Single and paired mutations in a nanobody directed at a DUF4494 domain-containing protein

The starting design is a 124-residue nanobody (VHH) with no confidently predicted position on its target, a DUF4494 domain-containing protein. All structures and binding changes described here come from computational prediction, and none is measured.

Target sequence, possibly one domain of the protein: MDEKFFVAKLTFSLPDENTGKMKKVREEKLVKGYSVTDVEAKVTEKYQNFTQDWRITAVSESKIDEVFQ

Starting nanobody sequence: QVKLEESGGGLVQAGGSLRLSCAASERWLLGFNRAWFRQAPGAEREFVAVIDGLFGGIYYADSVKGRFTISRDNAKVTVYLQMNNLKREDTAVYFCAVIVNFLRFRRPSSAHYWGQGTQVTVSS

Predicted complex (target, then binder):
């Protein structure tokens, strides 16, 4: 079974550069995997020791099959 | 207290090489994109290169492809920019940035943290 591309959406709580006040910051990652569950596991493994608050808010299959510069 | 400290800038002759370093104060920054931007006198900041902290994607501006190489040392929380075959048009202040949103990494407005910059001057 070939891997497919997924978009993983995450939210982080990070300090603002100027004020230091925590704010919600969103990230979208293009991740190769076999399923939504596989991608969730991969992302969770990468961030499992991350010290700032974070969560996965969505994972969905993408038709994008590469990232252009 | 997020701090990015650039180093390695200087004066170099055309055709020469420099290696820039960007050290980060917090280890959790390894989970995000580290990018180099540059600003020539009278110009806007422009994207140079980015390394994706989580999945290792690397992207370059067309003007530096084949000449510049971005790399990372996780133990030192440091990103490098090896600049070879330098040209006069590479003269600029080079800024390190942390970018959280991968899909918009080319925009200066997407940077969440900035370094103070290091001057690169290419002569002759």
């Amino acid at each position: 079974m070939d891997e497919k591309f997924f978009v993983a959406k995450l939210t982080f709580s990070l300090p603002d550069e100027n004020t230091g006040k925590m704010k919600k910051v969103r990230e979208e990652k293009l991740v190769k995997g076999y399923s939504v569950t596989d991608v969730e596991a991969k992302v969770t493994e990468k961030y499992q020791n991350f010290t700032q608050d974070w969560r996965i808010t969505a994972v969905s299959e993408s038709k994008i099959d590469e990232v252009f510069q | 207290q997020v701090k990015l400290e650039e180093s390695g800038g200087g004066l170099v002759q055309a055709g020469g090489s420099l290696r820039l370093s960007c050290a980060a104060s917090e280890r959790w920054l390894l989970g995000f994109n580290r990018a180099w931007f540059r600003q020539a006198p009278g110009a806007e900041r422009e994207f140079v290169a980015v390394i994706d902290g989580l999945f290792g994607g690397i992207y370059y501006a067309d003007s530096v492809k084949g000449r510049f190489t971005i790399s990372r040392d996780n133990a030192k929380v440091t990103v490098y920019l090896q600049m070879n075959n330098l040209k006069r048009e590479d003269t600029a202040v080079y800024f390190c940035a942390v970018i959280v949103n991968f899909l918009r990494f080319r925009r200066p407005s997407s940077a969440h943290y900035w370094g103070q910059g290091t001057q690169v001057t290419v002569s002759s």

Residues are numbered sequentially along each chain, not by an antibody scheme. Every mutation is in the binder, and each variant is built on, and compared with, the best design so far.

1. Tyr113→Arg. Of the starting design and this variant, the better predicted binder is the starting design. The mutation trades an aromatic ring in CDR3 for a flexible, positively charged side chain. Neither design settles into a reliable pose, so contacts cannot explain the difference, and Tyr113 stays.

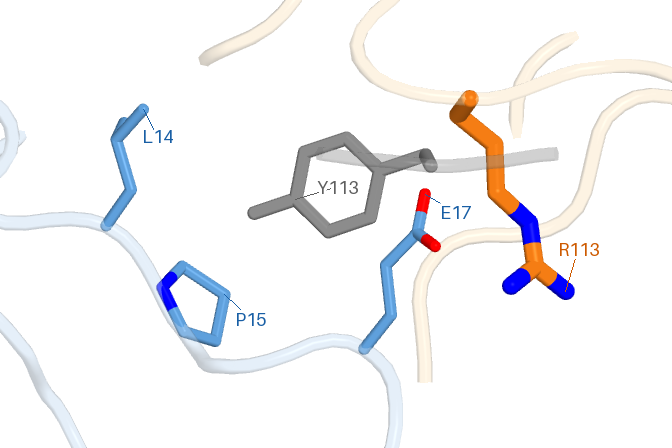
Tyr113→Arg near target Leu14, Pro15 and Glu17, with the old side chain in gray, the new one in orange and target residues in blue. In every panel, a dashed line is a polar contact in that particular model; the text counts only contacts that most of the models share.

2. Phe105→Arg. In this variant, the predicted association with the target is stronger than in the starting design. A defined pose now emerges, although Arg105, in CDR3, only grazes target Phe68. Such light contact hardly explains the gain; arginine may simply suit a partly exposed position better than a hydrophobic ring does. The mutation is carried forward.

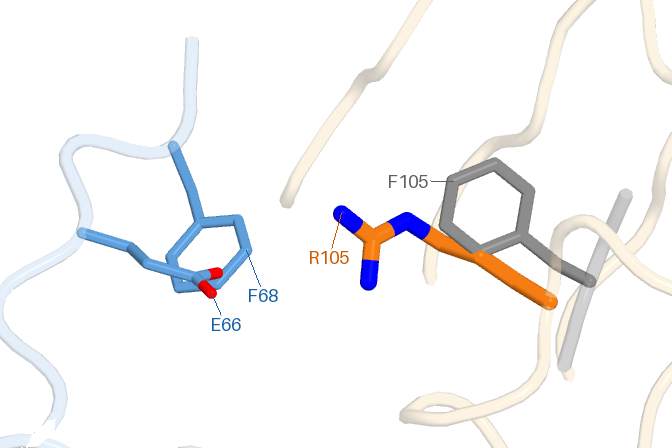
Phe105→Arg, shown with target Glu66 and Phe68.

3. Tyr113→Trp. The binder is predicted to underperform the best design so far. In the pose now available, Tyr113 hydrogen-bonds to the backbone of target Pro15 and lies against Pro15 and Glu17. With tryptophan, the complex can no longer be placed with confidence, possibly because the larger double ring does not fit. Tyrosine is retained.

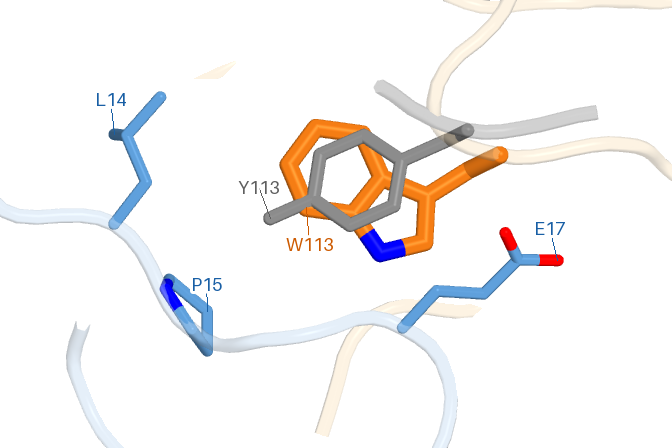
Tyr113→Trp beside target Leu14, Pro15 and Glu17.

4. Leu54→Val. Set against the best design so far, this variant is predicted to bind more tightly. Val54, in CDR2, still rests on the target helix at Lys46 and Tyr47, though without the backbone hydrogen bond that Leu54 makes to Lys46. Elsewhere, binder Asn33 gains a hydrogen bond to target Glu27 and binder Leu103 meets target Lys29, while binder Trp28 leaves target Phe50. The shorter side chain may let the nanobody sit more closely on the strand bearing Glu27 and Lys29. Val54 is kept.

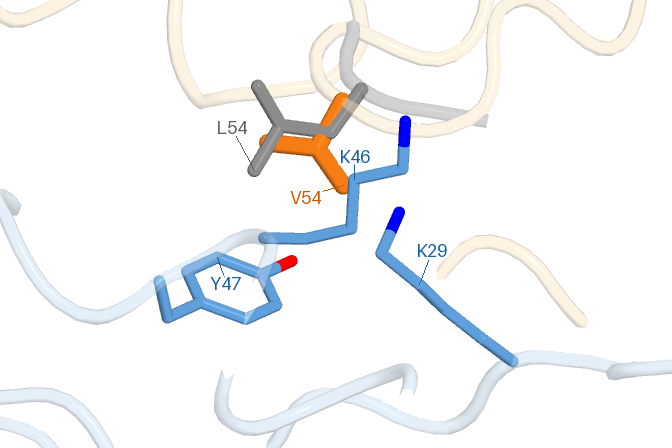
Leu54→Val with target Lys29, Lys46 and Tyr47.

5. Gly31→Ile. Modelling suggests much poorer binding. Gly31, in CDR1, only brushes target Tyr47 and Phe50, whereas isoleucine packs against both, and binder Trp28 returns to Phe50. However, binder Asn33 loses its hydrogen bond to target Glu27, and binder Leu103 parts from target Lys29. Isoleucine branches close to the backbone and may shift the loop, buying local contact at the expense of the wider fit. The variant is discarded.

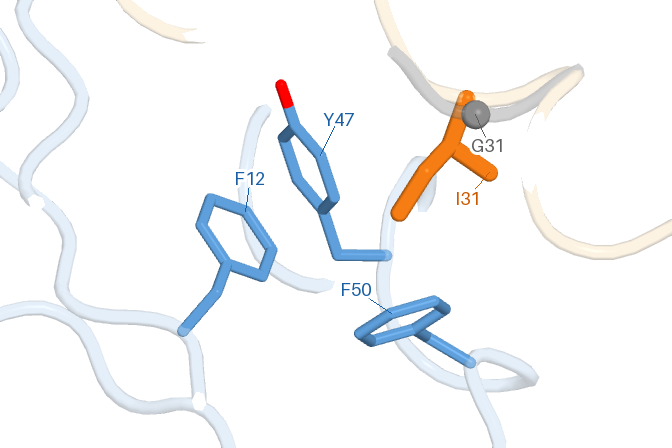
Gly31→Ile with target Phe12, Tyr47 and Phe50.

6. Tyr59→Leu. Between this variant and the best design so far, the prediction favors the latter by a wide margin. Tyr59, in CDR2, has only marginal contact with target Glu66, and leucine has no consistent partner. Further away, binder Leu103 loses target Lys29, and framework Trp114 loses its backbone hydrogen bond to target Glu17. The tyrosine probably supports the shape of the binding surface indirectly, and it remains in place.

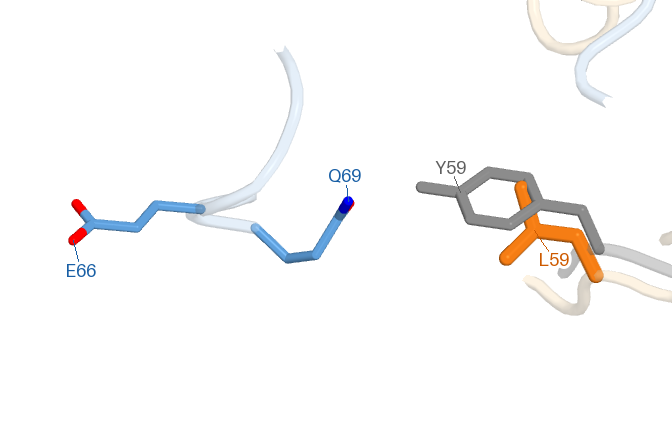
Tyr59→Leu, drawn with target Glu66 and Gln69.

7. Tyr113→Phe. Predicted binding is about as strong as in the best design so far. Phenylalanine gives up the hydrogen bond to the backbone of target Pro15 but keeps the packing on Pro15 and Glu17, and binder His112 gains contact with target Lys23. The ring appears to matter more than its hydroxyl group. With no clear gain, the mutation is not adopted.

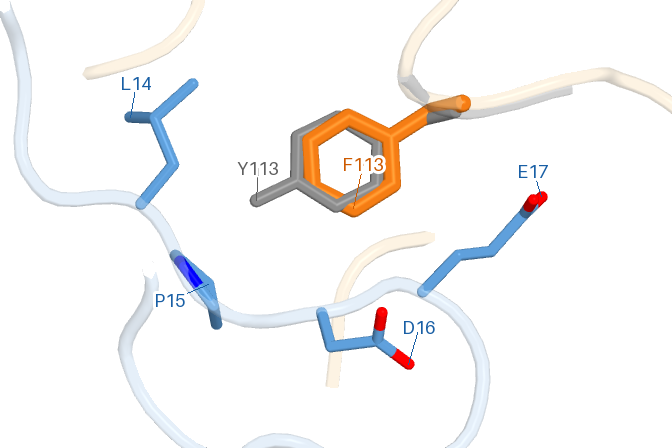
Tyr113→Phe alongside target Leu14, Pro15, Asp16 and Glu17.

8. Asn33→Arg. In the model, this binder falls far short of the best design so far. Asn33, in CDR1, hydrogen-bonds to target Glu27 and Lys29, and with arginine the pose becomes uncertain. A small neutral amide can both donate and accept hydrogen bonds, which suits oppositely charged partners. Arginine could pair with the glutamate, but it is probably too long and may repel the lysine. Asn33 stays.

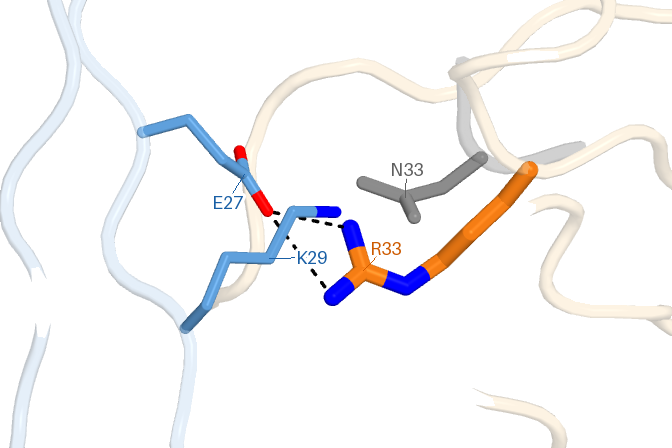
Asn33→Arg with target Glu27 and Lys29.

9. Phe32→Leu. Compared with the best design so far, the variant is expected to bind far more tightly. Both side chains at this CDR1 position pack into the hydrophobic patch formed by target Phe12, Leu14 and Phe50. With leucine, binder Trp28 also reaches target Phe50 and binder His112 reaches target Lys23. The smaller, more flexible side chain seems to fill the patch while letting neighboring residues approach. Leu32 is carried forward.

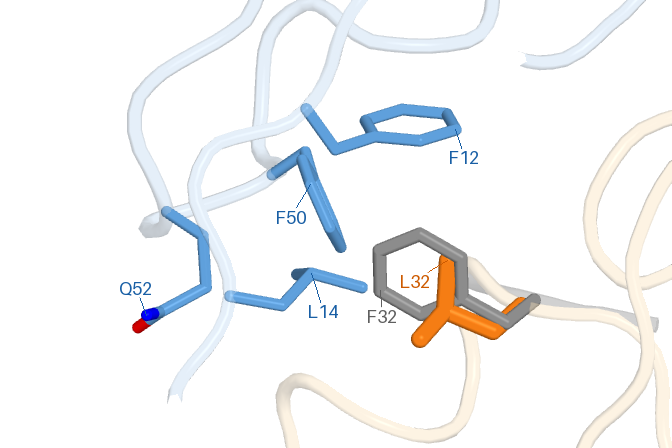
Phe32→Leu among target Phe12, Leu14, Phe50 and Gln52.

10. Phe55→Tyr. The calculation points to poorer binding. Phe55, in CDR2, sits between a target strand and helix, against Lys29, Val31, Val43 and Lys46. Tyrosine keeps the lysines but loses both valines, plausibly because its polar hydroxyl is unwelcome in the hydrophobic space between them. Phenylalanine is retained.

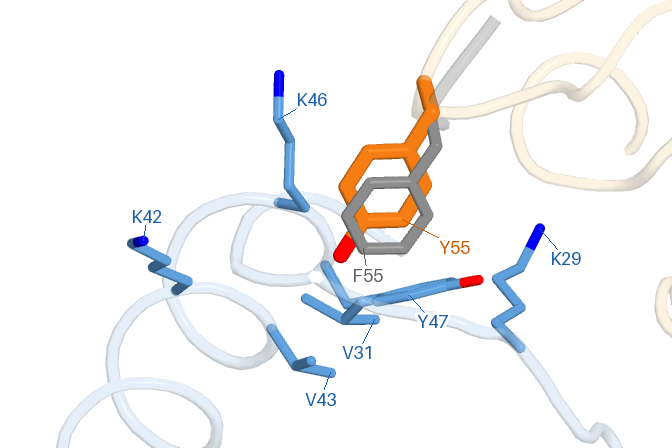
Phe55→Tyr with target Lys29, Val31, Val43 and Lys46.

11. His112→Ala. Neither this variant nor the best design so far is clearly the better predicted binder. His112, in CDR3, lies against target Leu14, Lys23 and Val25, while alanine just skims target Glu17. The histidine's contacts therefore seem to contribute little overall. The design is left unchanged.

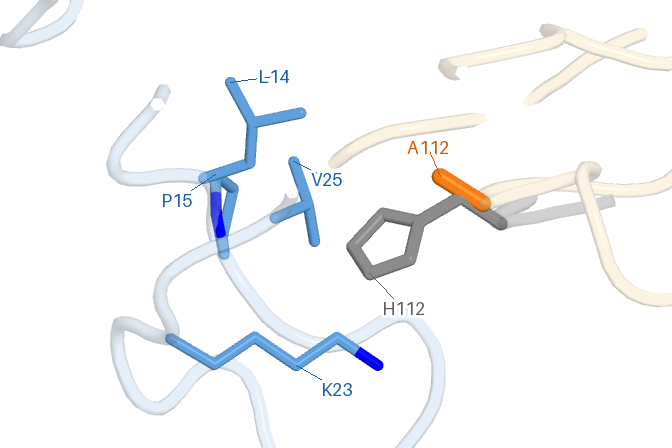
His112→Ala near target Leu14, Pro15, Lys23 and Val25.

12. Tyr113→Phe. In this variant, now built on the Leu32 design, the modelled interaction is about as strong as in the best design so far. The hydrogen bond to the backbone of target Pro15 again disappears, while the ring keeps its contact with Glu17 and adds packing on Pro15. The hydroxyl looks dispensable in both backgrounds, but removing it brings no advantage, so Tyr113 stays.

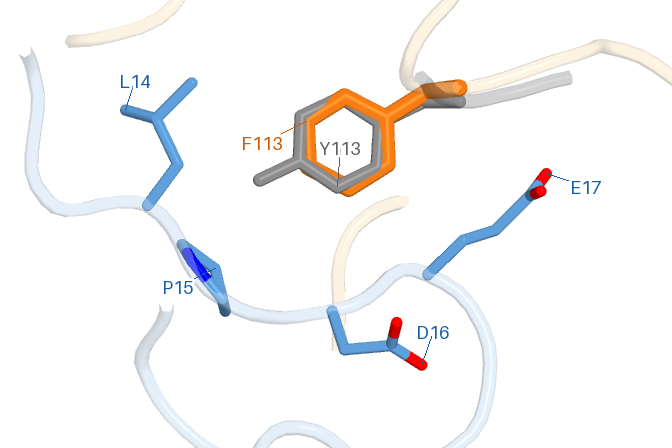
Tyr113→Phe in the Leu32 design, with target Leu14, Pro15, Asp16 and Glu17.

13. Tyr113→Leu. This binder is computed to underperform the best design so far. Leucine still touches target Glu17, but it has neither tyrosine's hydrogen bond to Pro15 nor phenylalanine's packing against it. Together with the arginine and tryptophan results, this suggests that the position prefers a single flat aromatic ring. The mutation is dropped.

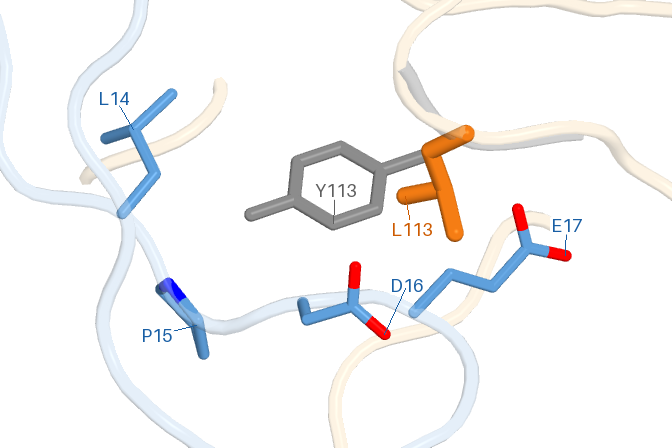
Tyr113→Leu next to target Leu14, Pro15, Asp16 and Glu17.

14. Leu32→Phe + His112→Asp. Against the best design so far, the variant is predicted to bind much more weakly. No dependable pose remains, so the packing of Leu32 on target Phe12, Leu14 and Phe50, and of His112 on target Leu14, Lys23 and Val25, is no longer seen. Restoring Phe32 undoes the large gain of variant 9 and could account for much of the drop. The earlier Phe32 design does have a pose, however, so aspartate may add a penalty near the target's acidic Asp16 and Glu17; it is not tested alone. Neither mutation is kept.

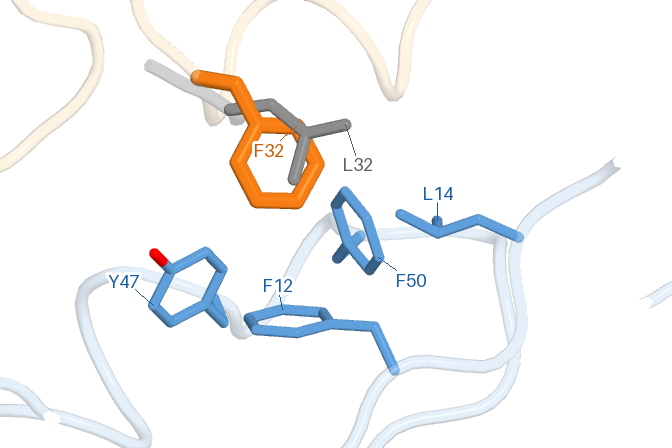
Leu32→Phe, from the paired variant, with target Phe12, Leu14, Tyr47 and Phe50.

15. Arg104→Phe. Modelling suggests essentially unchanged binding. Arg104, in CDR3, lies along target Glu28 and forms a salt bridge with it, whereas phenylalanine makes only glancing contact. The salt bridge appears to be worth little, as is common for exposed charge pairs that compete with water. Arg104 remains.

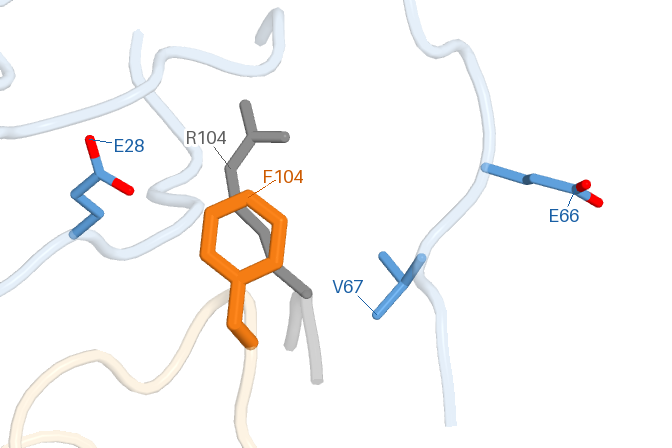
Arg104→Phe with target Glu28, Glu66 and Val67.

16. Leu32→Gly. Of this variant and the best design so far, the latter is by far the better predicted binder. Glycine removes the side chain that engages target Phe12, Leu14 and Phe50, and the model no longer finds a consistent pose. Since leucine also beats phenylalanine, the patch seems to need a hydrophobic group of intermediate size. Leu32 is retained.

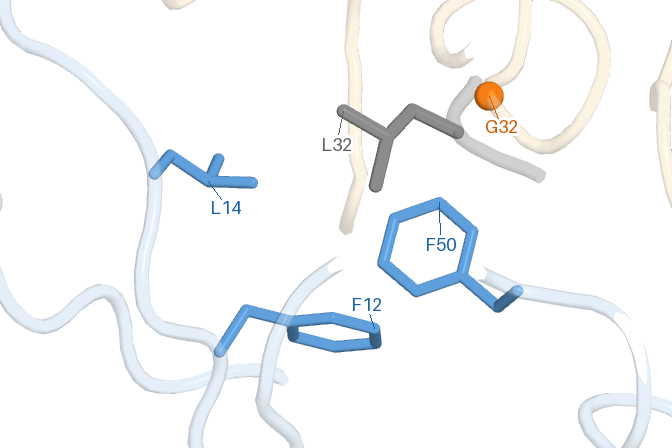
Leu32→Gly facing target Phe12, Leu14 and Phe50.

17. Phe55→Val. The predicted association is much weaker than in the best design so far. Valine still meets target Lys29, Val31 and Lys46 but does not reach Val43, and binder His112 loses target Lys23. It probably underfills the space between strand and helix. Alongside the tyrosine result, this argues for a large, wholly nonpolar side chain, and Phe55 stays.

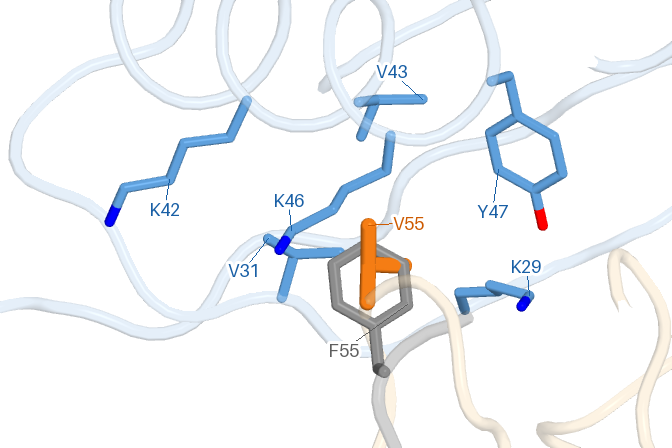
Phe55→Val with target Lys29, Val31, Val43 and Lys46.

18. Leu30→Ile + Gly31→Phe. The binder is predicted to outperform the best design so far. Position 30, in CDR1, has no persistent target contact with either side chain. Phe31 replaces glycine's light touch with packing on target Tyr47, Asn49 and Phe50, and binder Arg106 gains contact with target Gln69. Unlike isoleucine in variant 5, a flat ring at position 31 may lie against these aromatic residues without disturbing other contacts. That reading is tentative, because neither mutation is tested alone and the background now includes Leu32. Both are kept.

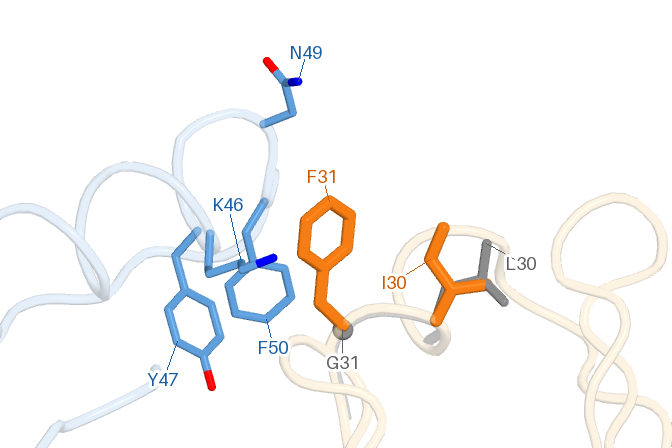
Leu30→Ile + Gly31→Phe, shown with target Lys46, Tyr47, Asn49 and Phe50.

The best design overall is variant 18, which differs from the start by Leu30→Ile + Gly31→Phe + Phe32→Leu + Leu54→Val + Phe105→Arg. It has a confidently modelled interface and is predicted to bind far better than the starting design.

Final nanobody sequence: QVKLEESGGGLVQAGGSLRLSCAASERWLIFLNRAWFRQAPGAEREFVAVIDGVFGGIYYADSVKGRFTISRDNAKVTVYLQMNNLKREDTAVYFCAVIVNFLRRRRPSSAHYWGQGTQVTVSS

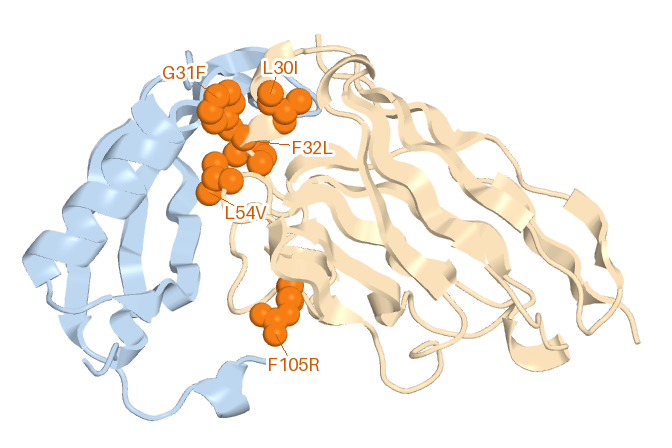
The whole final complex, with the target in pale blue, the binder in pale orange and the side chains that differ from the start as orange spheres.

The predictions favor a binder that covers the target's hydrophobic surfaces with closely sized side chains. At the patch formed by target Phe12, Leu14 and Phe50, binder position 32 does best with leucine, flanked by Trp28 and Val100. Binder Phe31, paired with Ile30, extends the coverage to target Tyr47 and Asn49. In CDR2, the favored residues are a compact valine at 54, against target Lys46 and Tyr47, and phenylalanine at 55, against target Lys29, Val31 and Lys46.

The target strand from Glu27 to Lys29 supplies the main polar anchoring in the final model. Binder Asn33 hydrogen-bonds to Glu27 and Lys29, and binder Asp52 forms a salt bridge with Lys29. Binder Phe102 and Leu103 make backbone hydrogen bonds with target Glu28, with Leu103 also packing on target Val7, Leu30 and Phe68; of these binder residues, only Asn33 is tested by mutation. At the edges, binder Arg105 and Arg106 hydrogen-bond to the backbone of target Phe68 and Gln69, and position 113 favors tyrosine or phenylalanine beside target Pro15 and Glu17. Positions 104 and 112 look more tolerant, accepting phenylalanine and alanine respectively.

The predictions disfavor isoleucine at binder position 31, glycine or phenylalanine at 32, arginine at 33, tyrosine or valine at 55, and arginine, tryptophan or leucine at 113. They also argue against replacing Tyr59 with leucine, despite its minimal direct contact. Against this target, added local contact is no guarantee of better predicted binding, and a side chain is best judged by how the whole interface sits around it.